User: What surface does this minibinder cover on its target, a helix-turn-helix domain protein from Clostridium?

Target sequence: MNKTATFIEVFETIETGSSAVYEDLPENTFAEKIFKLRMLHGLTQRQFAARCGIGYSSVCKYELGYTPSSYNLEKIIDALNLDINYFD

Starting binder: SISIKELLEMLKGISAPKPLLPSLAEQLLDIRETMRKSRKEAESKIRELKKDVKRLIKSNPEHKEEFERFYRAVERLEKGGEDFLKEAESQ

Reply: It covers an oily patch around the target's Phe7, Val10, Phe11 and Phe35, and a more polar stretch including Arg38, Arg46, Tyr56, Lys61, Glu63, Leu64 and Tyr66. The binder's second and third helices supply most contacts. All structures and binding effects here are computational predictions, not measurements.

User: Starting from that incumbent, should the binder change Leu56→Met be considered a predicted gain of binding?

Reply: No, a large predicted loss. Leu56, in the third helix, rests against target Leu64, while the variant has no reliable placement. Flexible methionine may fit there less snugly than branched leucine.

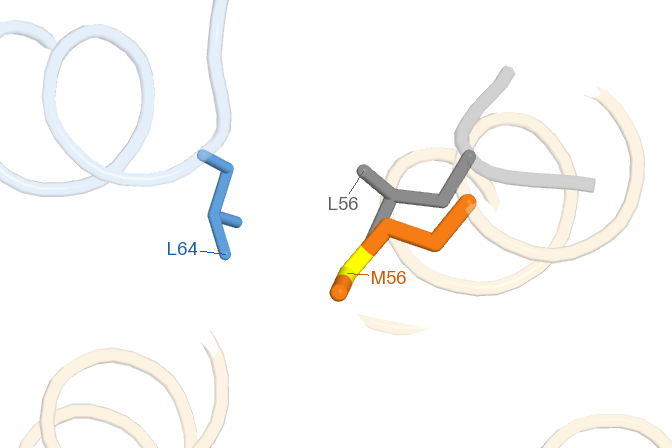
Leu56→Met beside target Leu64, with the old side chain gray, the new one orange and target residues blue. Throughout, dashed lines are the polar contacts of just the one model drawn; the text follows the consensus of the predictions, so the two can differ.

User: Would Lys12→Glu be expected to bind weaker than the incumbent, or stronger?

Reply: Much weaker, most likely. Lys12, in the first helix, lies against target Phe7; with glutamate, the docking is uncertain. Lysine's long hydrocarbon stem plausibly suits that ring better than a carboxylate does.

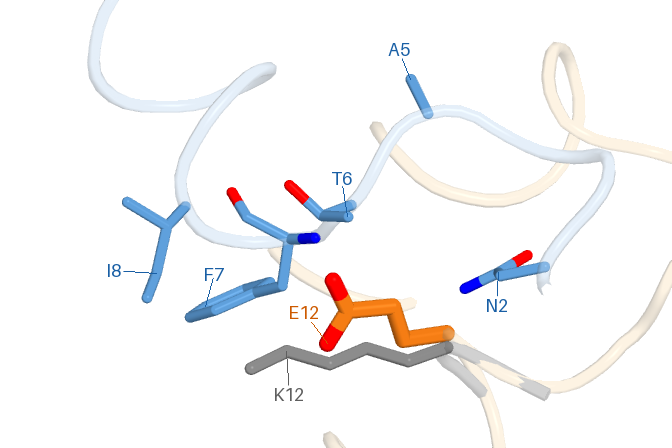
Lys12→Glu overlaid on the incumbent's pose, near target Thr6, Phe7 and Ile8.

User: Tell me whether Gly13→Phe gains or loses predicted affinity.

Reply: It loses heavily in the model. Gly13, also in the first helix, has no steady target contact, so contacts don't explain why the variant fails to settle.

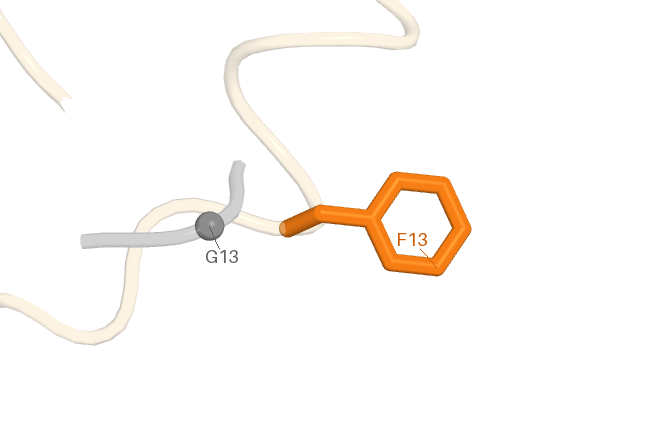
Gly13→Phe, with no target residue close enough to draw.

User: Will the target be bound less tightly after Pro19→Glu, by prediction?

Reply: Yes, far less tightly, as modelled. Pro19, early in the second helix, meets target Phe35, and the variant lacks a dependable pose. A charge probably makes a poor substitute for proline's nonpolar ring here.

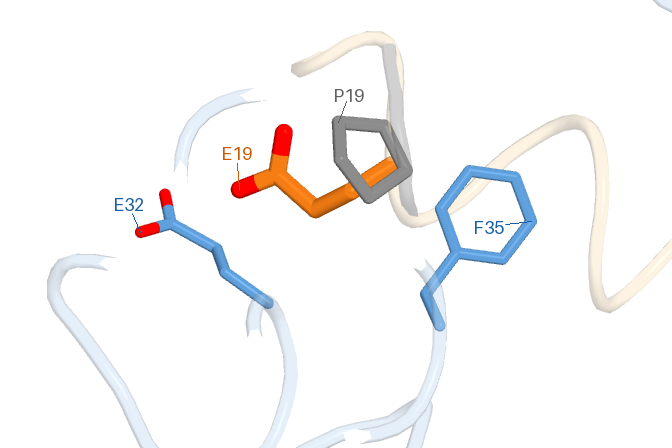
Pro19→Glu near target Glu32 and Phe35.

User: Does Glu26→Ser count as a predicted gain-of-binding variant?

Reply: No, predicted binding drops sharply. Glu26, in the second helix, forms a salt bridge with target Arg38, hydrogen-bonds to the target's Gln45 backbone and touches its Ile14. The variant's position is unresolved, probably because serine is short and uncharged.

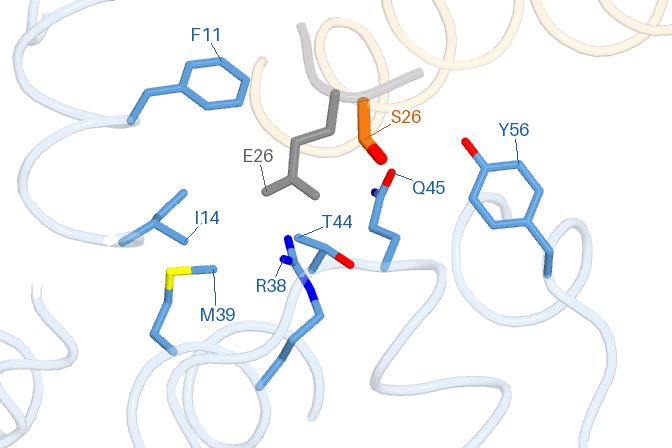
Glu26→Ser overlaid on the incumbent's pose, near target Ile14, Arg38 and Gln45.

User: Is Leu21→Glu modelled as weaker or stronger?

Reply: Far weaker, most likely. Leu21, in the second helix, makes no lasting target contact, and the variant cannot be placed reliably. No lost contact accounts for this.

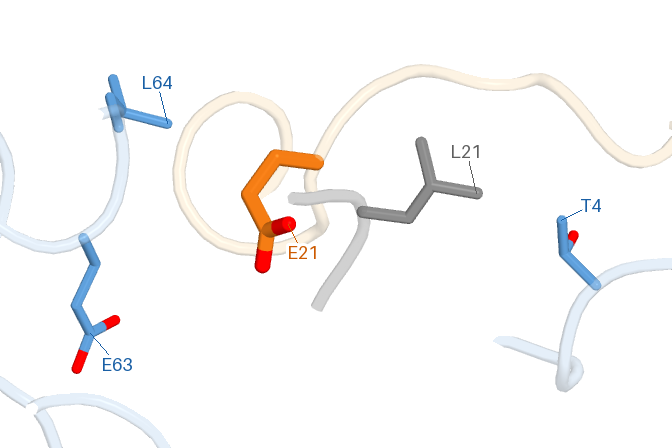
Leu21→Glu overlaid on the incumbent's pose, near target Thr4, Glu63 and Leu64.

User: Does Asp52→Val gain or lose computed affinity?

Reply: It loses a great deal of computed affinity. From the third helix, Asp52 pairs with target Lys61, hydrogen-bonds to target Tyr66 and touches target Leu64. Valine can make neither polar bond, which may explain the variant's uncertain docking.

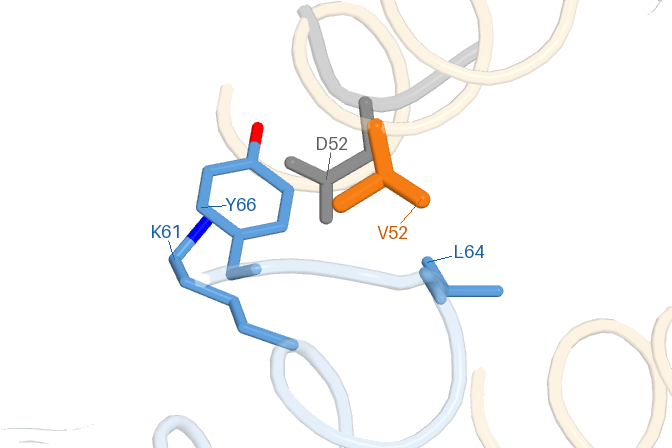
Asp52→Val overlaid on the incumbent's pose, near target Lys61, Leu64 and Tyr66.

User: Is the predicted hold looser after Lys18→Pro?

Reply: No, it is predicted to be tighter, and this becomes the incumbent. Lys18 has no steady contact, whereas Pro18 grazes target Glu32 and Phe35. Binder Pro19 also gains target Glu63, and binder Glu26 gains target Thr44. Proline may stiffen the start of the second helix, seating its neighbours better.

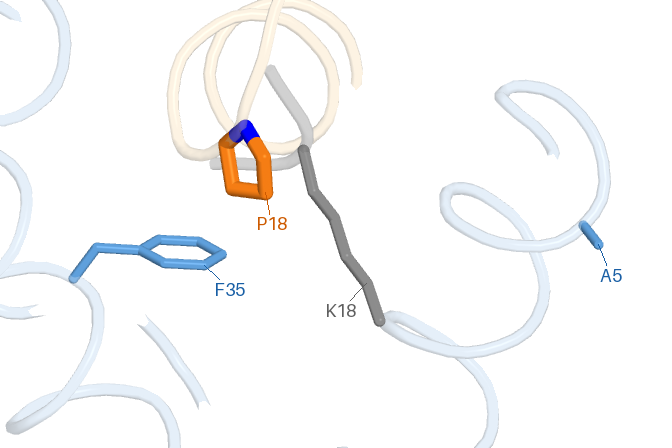
Lys18→Pro near target Ala5 and Phe35.

User: Should Ala16→Asn be considered a gain in modelled binding?

Reply: No, modelled binding falls steeply. Ala16 sits in the loop before the second helix without a steady target partner. The variant finds no clear pose, for reasons the contacts don't reveal.

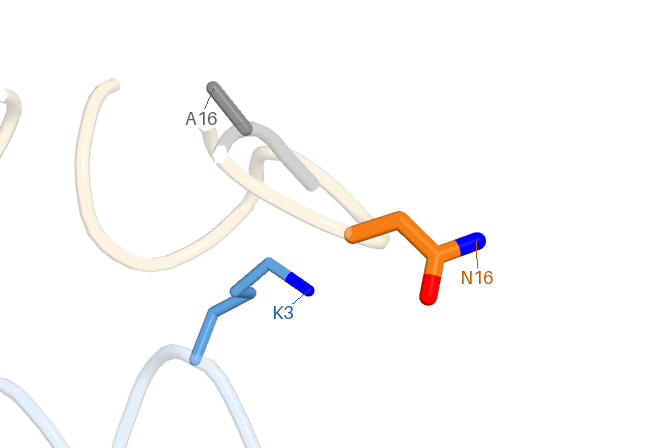
Ala16→Asn overlaid on the incumbent's pose, near target Lys3.

User: Would Glu26→Val/Leu29→Val/Asp30→Trp be predicted to bind weaker or stronger?

Reply: Much weaker, most likely, with no trustworthy placement. In the incumbent's second helix, Glu26 pairs with target Arg38, Asp30 pairs with target Arg46 and hydrogen-bonds to target Tyr56, and Leu29 has no steady contact. Removing both acids plausibly leaves those arginines unpartnered, though the changes' effects can't be separated.

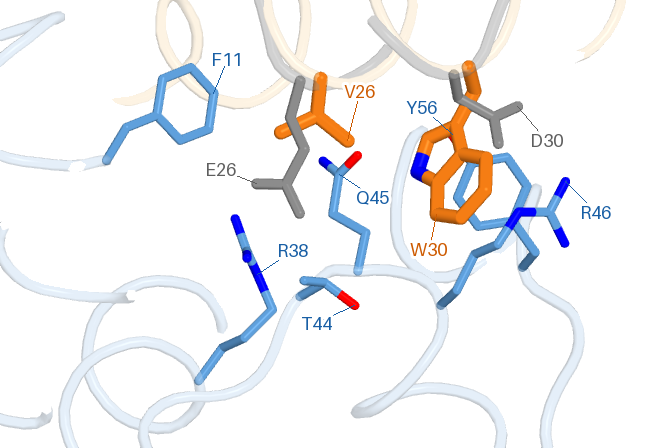
Glu26→Val and Asp30→Trp overlaid on the incumbent's pose, near target Arg38, Arg46 and Tyr56.

User: Tell me whether Leu8→Met/Asp30→Glu/Arg55→Tyr gains or loses predicted affinity.

Reply: The predicted loss is large, and the pose uncertain. Leu8, in the first helix, has no steady contact; Arg55, in the third, leans on and hydrogen-bonds to target Tyr66. Replacing it, or lengthening Asp30 beside target Arg46 and Tyr56, could upset the polar geometry.

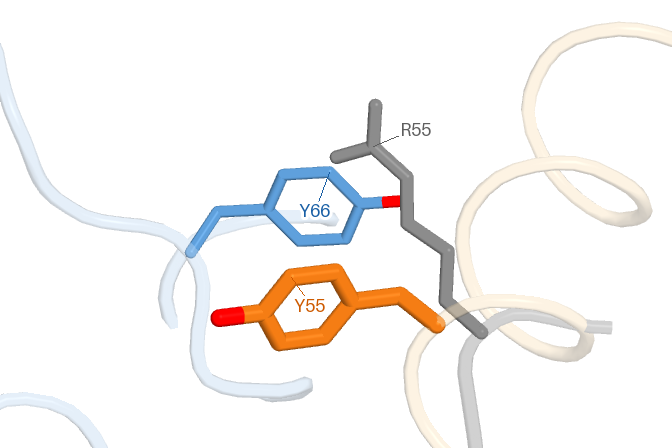
Arg55→Tyr overlaid on the incumbent's pose, beside target Tyr66.

User: Is the target expected to be held less tightly after Lys12→Asp?

Reply: Yes, far less tightly in the prediction. Lys12 lies against target Phe7, and aspartate, like glutamate, leaves the docking unsettled. An acid seems ill-suited beside this aromatic surface.

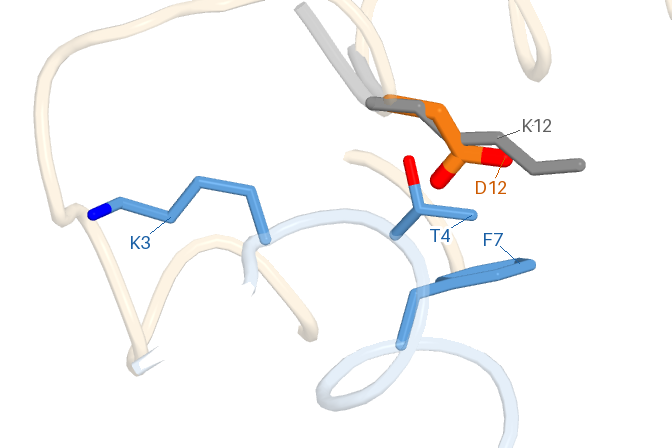
Lys12→Asp overlaid on the incumbent's pose, near target Lys3, Thr4 and Phe7.

User: Is Leu29→Glu a predicted gain of binding?

Reply: No, a large predicted loss, without a dependable pose. Leu29 has no steady contact in the incumbent but touches target Phe11 in the starting design, so a charge may be unwelcome so near the oily patch.

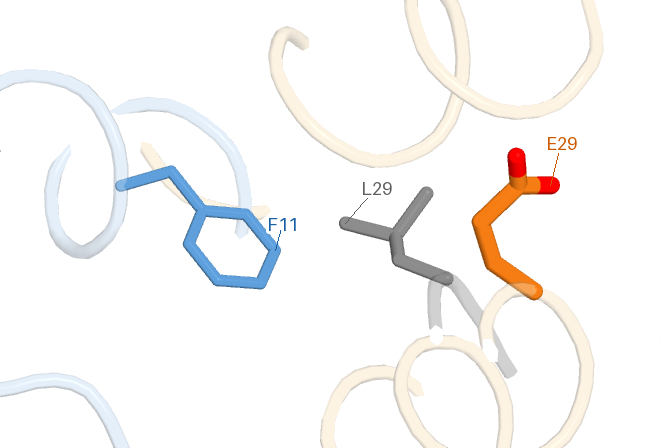
Leu29→Glu overlaid on the incumbent's pose, near target Phe11.

User: Would Leu21→Arg/Pro22→Val/Leu85→Ile be modelled as weaker or stronger?

Reply: Stronger, most likely, and it is the new incumbent. In the second helix, Pro22 touches target Val10 and Phe35, whereas Val22 nestles among target Phe7, Phe11 and Phe35. Arg21 newly brushes target Phe11, and position 85, in the fourth helix, still has no steady contact.

The pose shifts: binder Lys12 leaves target Phe7 for Phe11, and binder Pro19 loses target Ala31 and Glu63. Valine's fit among the rings is a plausible cause of the gain, but no variant isolates it.

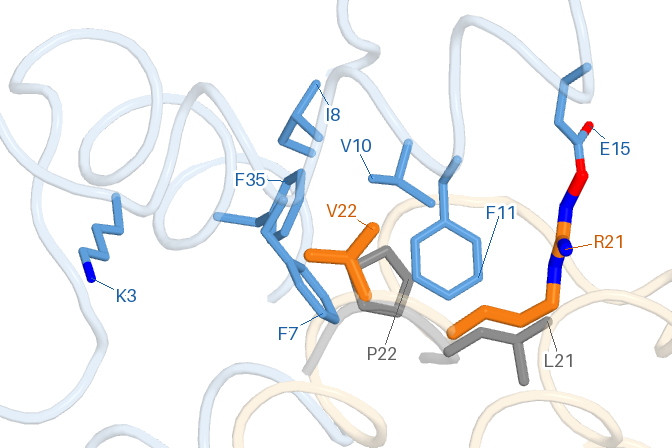
Pro22→Val and Leu21→Arg near target Phe7, Val10, Phe11 and Phe35.

User: Does Lys12→Arg/Leu24→Ile/Asp52→Glu gain or lose computed affinity?

Reply: Computed affinity falls sharply, and the placement is unreliable. In the incumbent, Lys12 meets target Phe11, Leu24 in the second helix meets target Leu64, and Asp52 bonds to target Lys61 and Tyr66. Each change preserves charge or oiliness, suggesting that shape matters in at least one place.

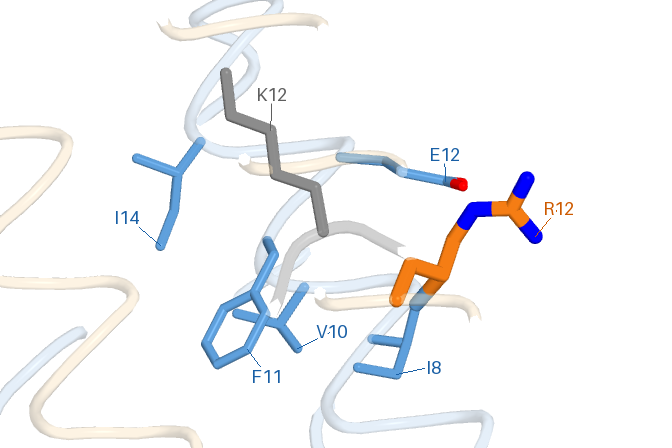
Lys12→Arg near target Ile8, Val10, Phe11 and Glu12.

User: Will modelled binding be less tight after Val22→Leu/Lys45→Glu/Glu48→Tyr?

Reply: Yes, much less tight in the model. Leu22 keeps target Phe11 and Phe35 but trades Phe7 for Val10 and Ile14. In the third helix, Glu45 turns a like-charge approach to target Arg46 into a salt bridge. However, Tyr48 loses Glu48's salt bridge to target Lys61, and binder Asp52 loses its own. Leaving that lysine unpaired may outweigh the new bridge, though the leucine could also be responsible.

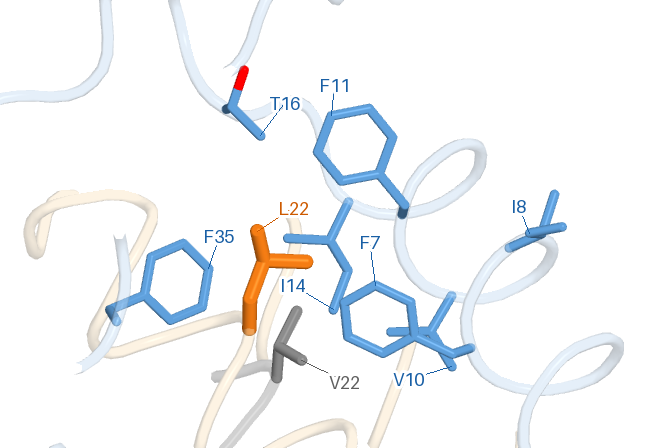
Val22→Leu near target Phe7, Val10, Phe11, Ile14 and Phe35.

User: Should Leu11→Met/Ala25→Ile/Asp30→Glu be considered a predicted gain?

Reply: No, predicted binding is far weaker. Met11, in the first helix, loses leucine's faint touch on target Phe11, and Ile25, in the second, loses alanine's contact with target Phe7. Glu30 keeps the salt bridge to target Arg46 and still touches target Tyr56, but without the hydrogen bond. Extra bulk at 25 or extra length at 30 may spoil the fit.

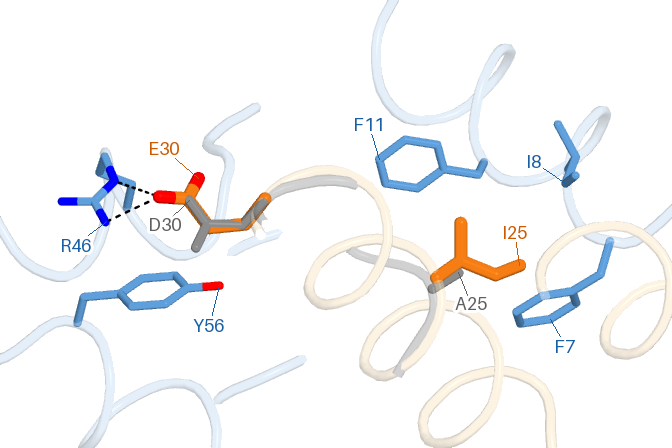
Asp30→Glu and Ala25→Ile near target Phe7, Phe11, Arg46 and Tyr56.

User: Would Lys45→Arg be expected to bind weaker or stronger?

Reply: Stronger, most likely, so it becomes the incumbent. Like lysine, Arg45 sits near the positive target Arg46, but it also lies against target Tyr56, and binder Asp30 now nestles against target Arg46. Arginine's flat guanidinium group suits aromatic rings, which may explain a gain despite the remaining like charge.

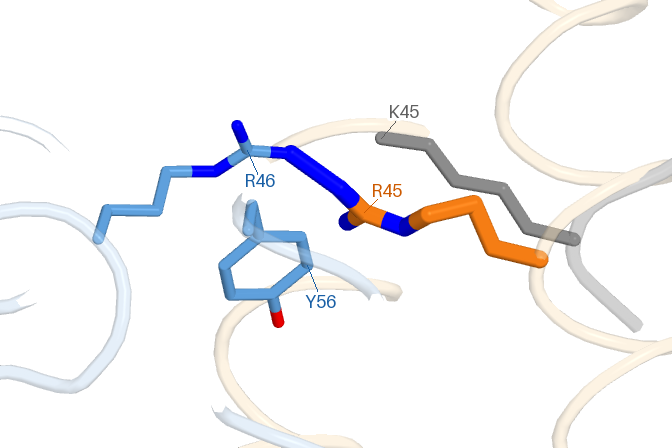
Lys45→Arg beside target Arg46 and Tyr56.

User: Which design is best overall?

Reply: The one carrying Lys18→Pro/Leu21→Arg/Pro22→Val/Lys45→Arg/Leu85→Ile. It is predicted to bind far better than the starting design, with a confidently modelled interface.

Final binder: SISIKELLEMLKGISAPPPLRVSLAEQLLDIRETMRKSRKEAESRIRELKKDVKRLIKSNPEHKEEFERFYRAVERLEKGGEDFIKEAESQ

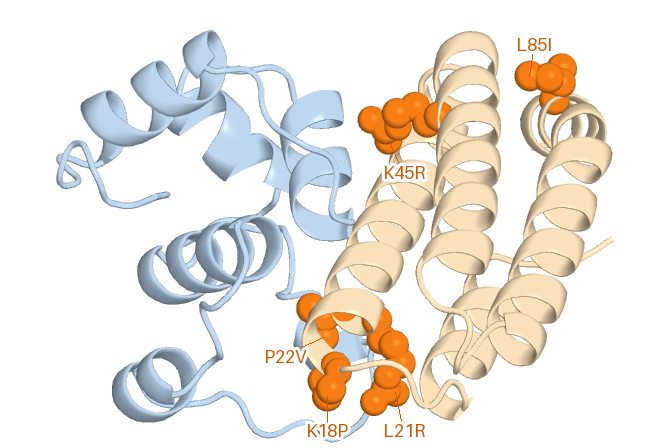
The final complex, with the target pale blue, the binder pale orange and side chains that differ from the start as orange spheres.

User: What does this target want from a binder?

Reply: At the target's Phe7, Phe11 and Phe35, the predictions favor compact nonpolar side chains, namely binder Pro19, Val22 and Ala25, with Pro18 starting that helix and the long Lys12 and Arg21 alongside. Target Leu64 is covered by binder leucines 20, 24 and 56.

On the polar stretch, they favor acids of the appropriate length: binder Glu26 for target Arg38, Asp30 for target Arg46 and Tyr56, and Glu48 and Asp52 for target Lys61. Binder Ser23 hydrogen-bonds to target Glu63, while binder Arg45 and Arg55 lie against target Tyr56 and Tyr66, respectively.

They disfavor acids at binder positions 12, 19, 21 and 29, removing the acid at 26 or 52, methionine at 56, phenylalanine at 13 and asparagine at 16. The preferences at 22, 25, 30, 48 and 55 are less certain, since those positions only ever change in combination.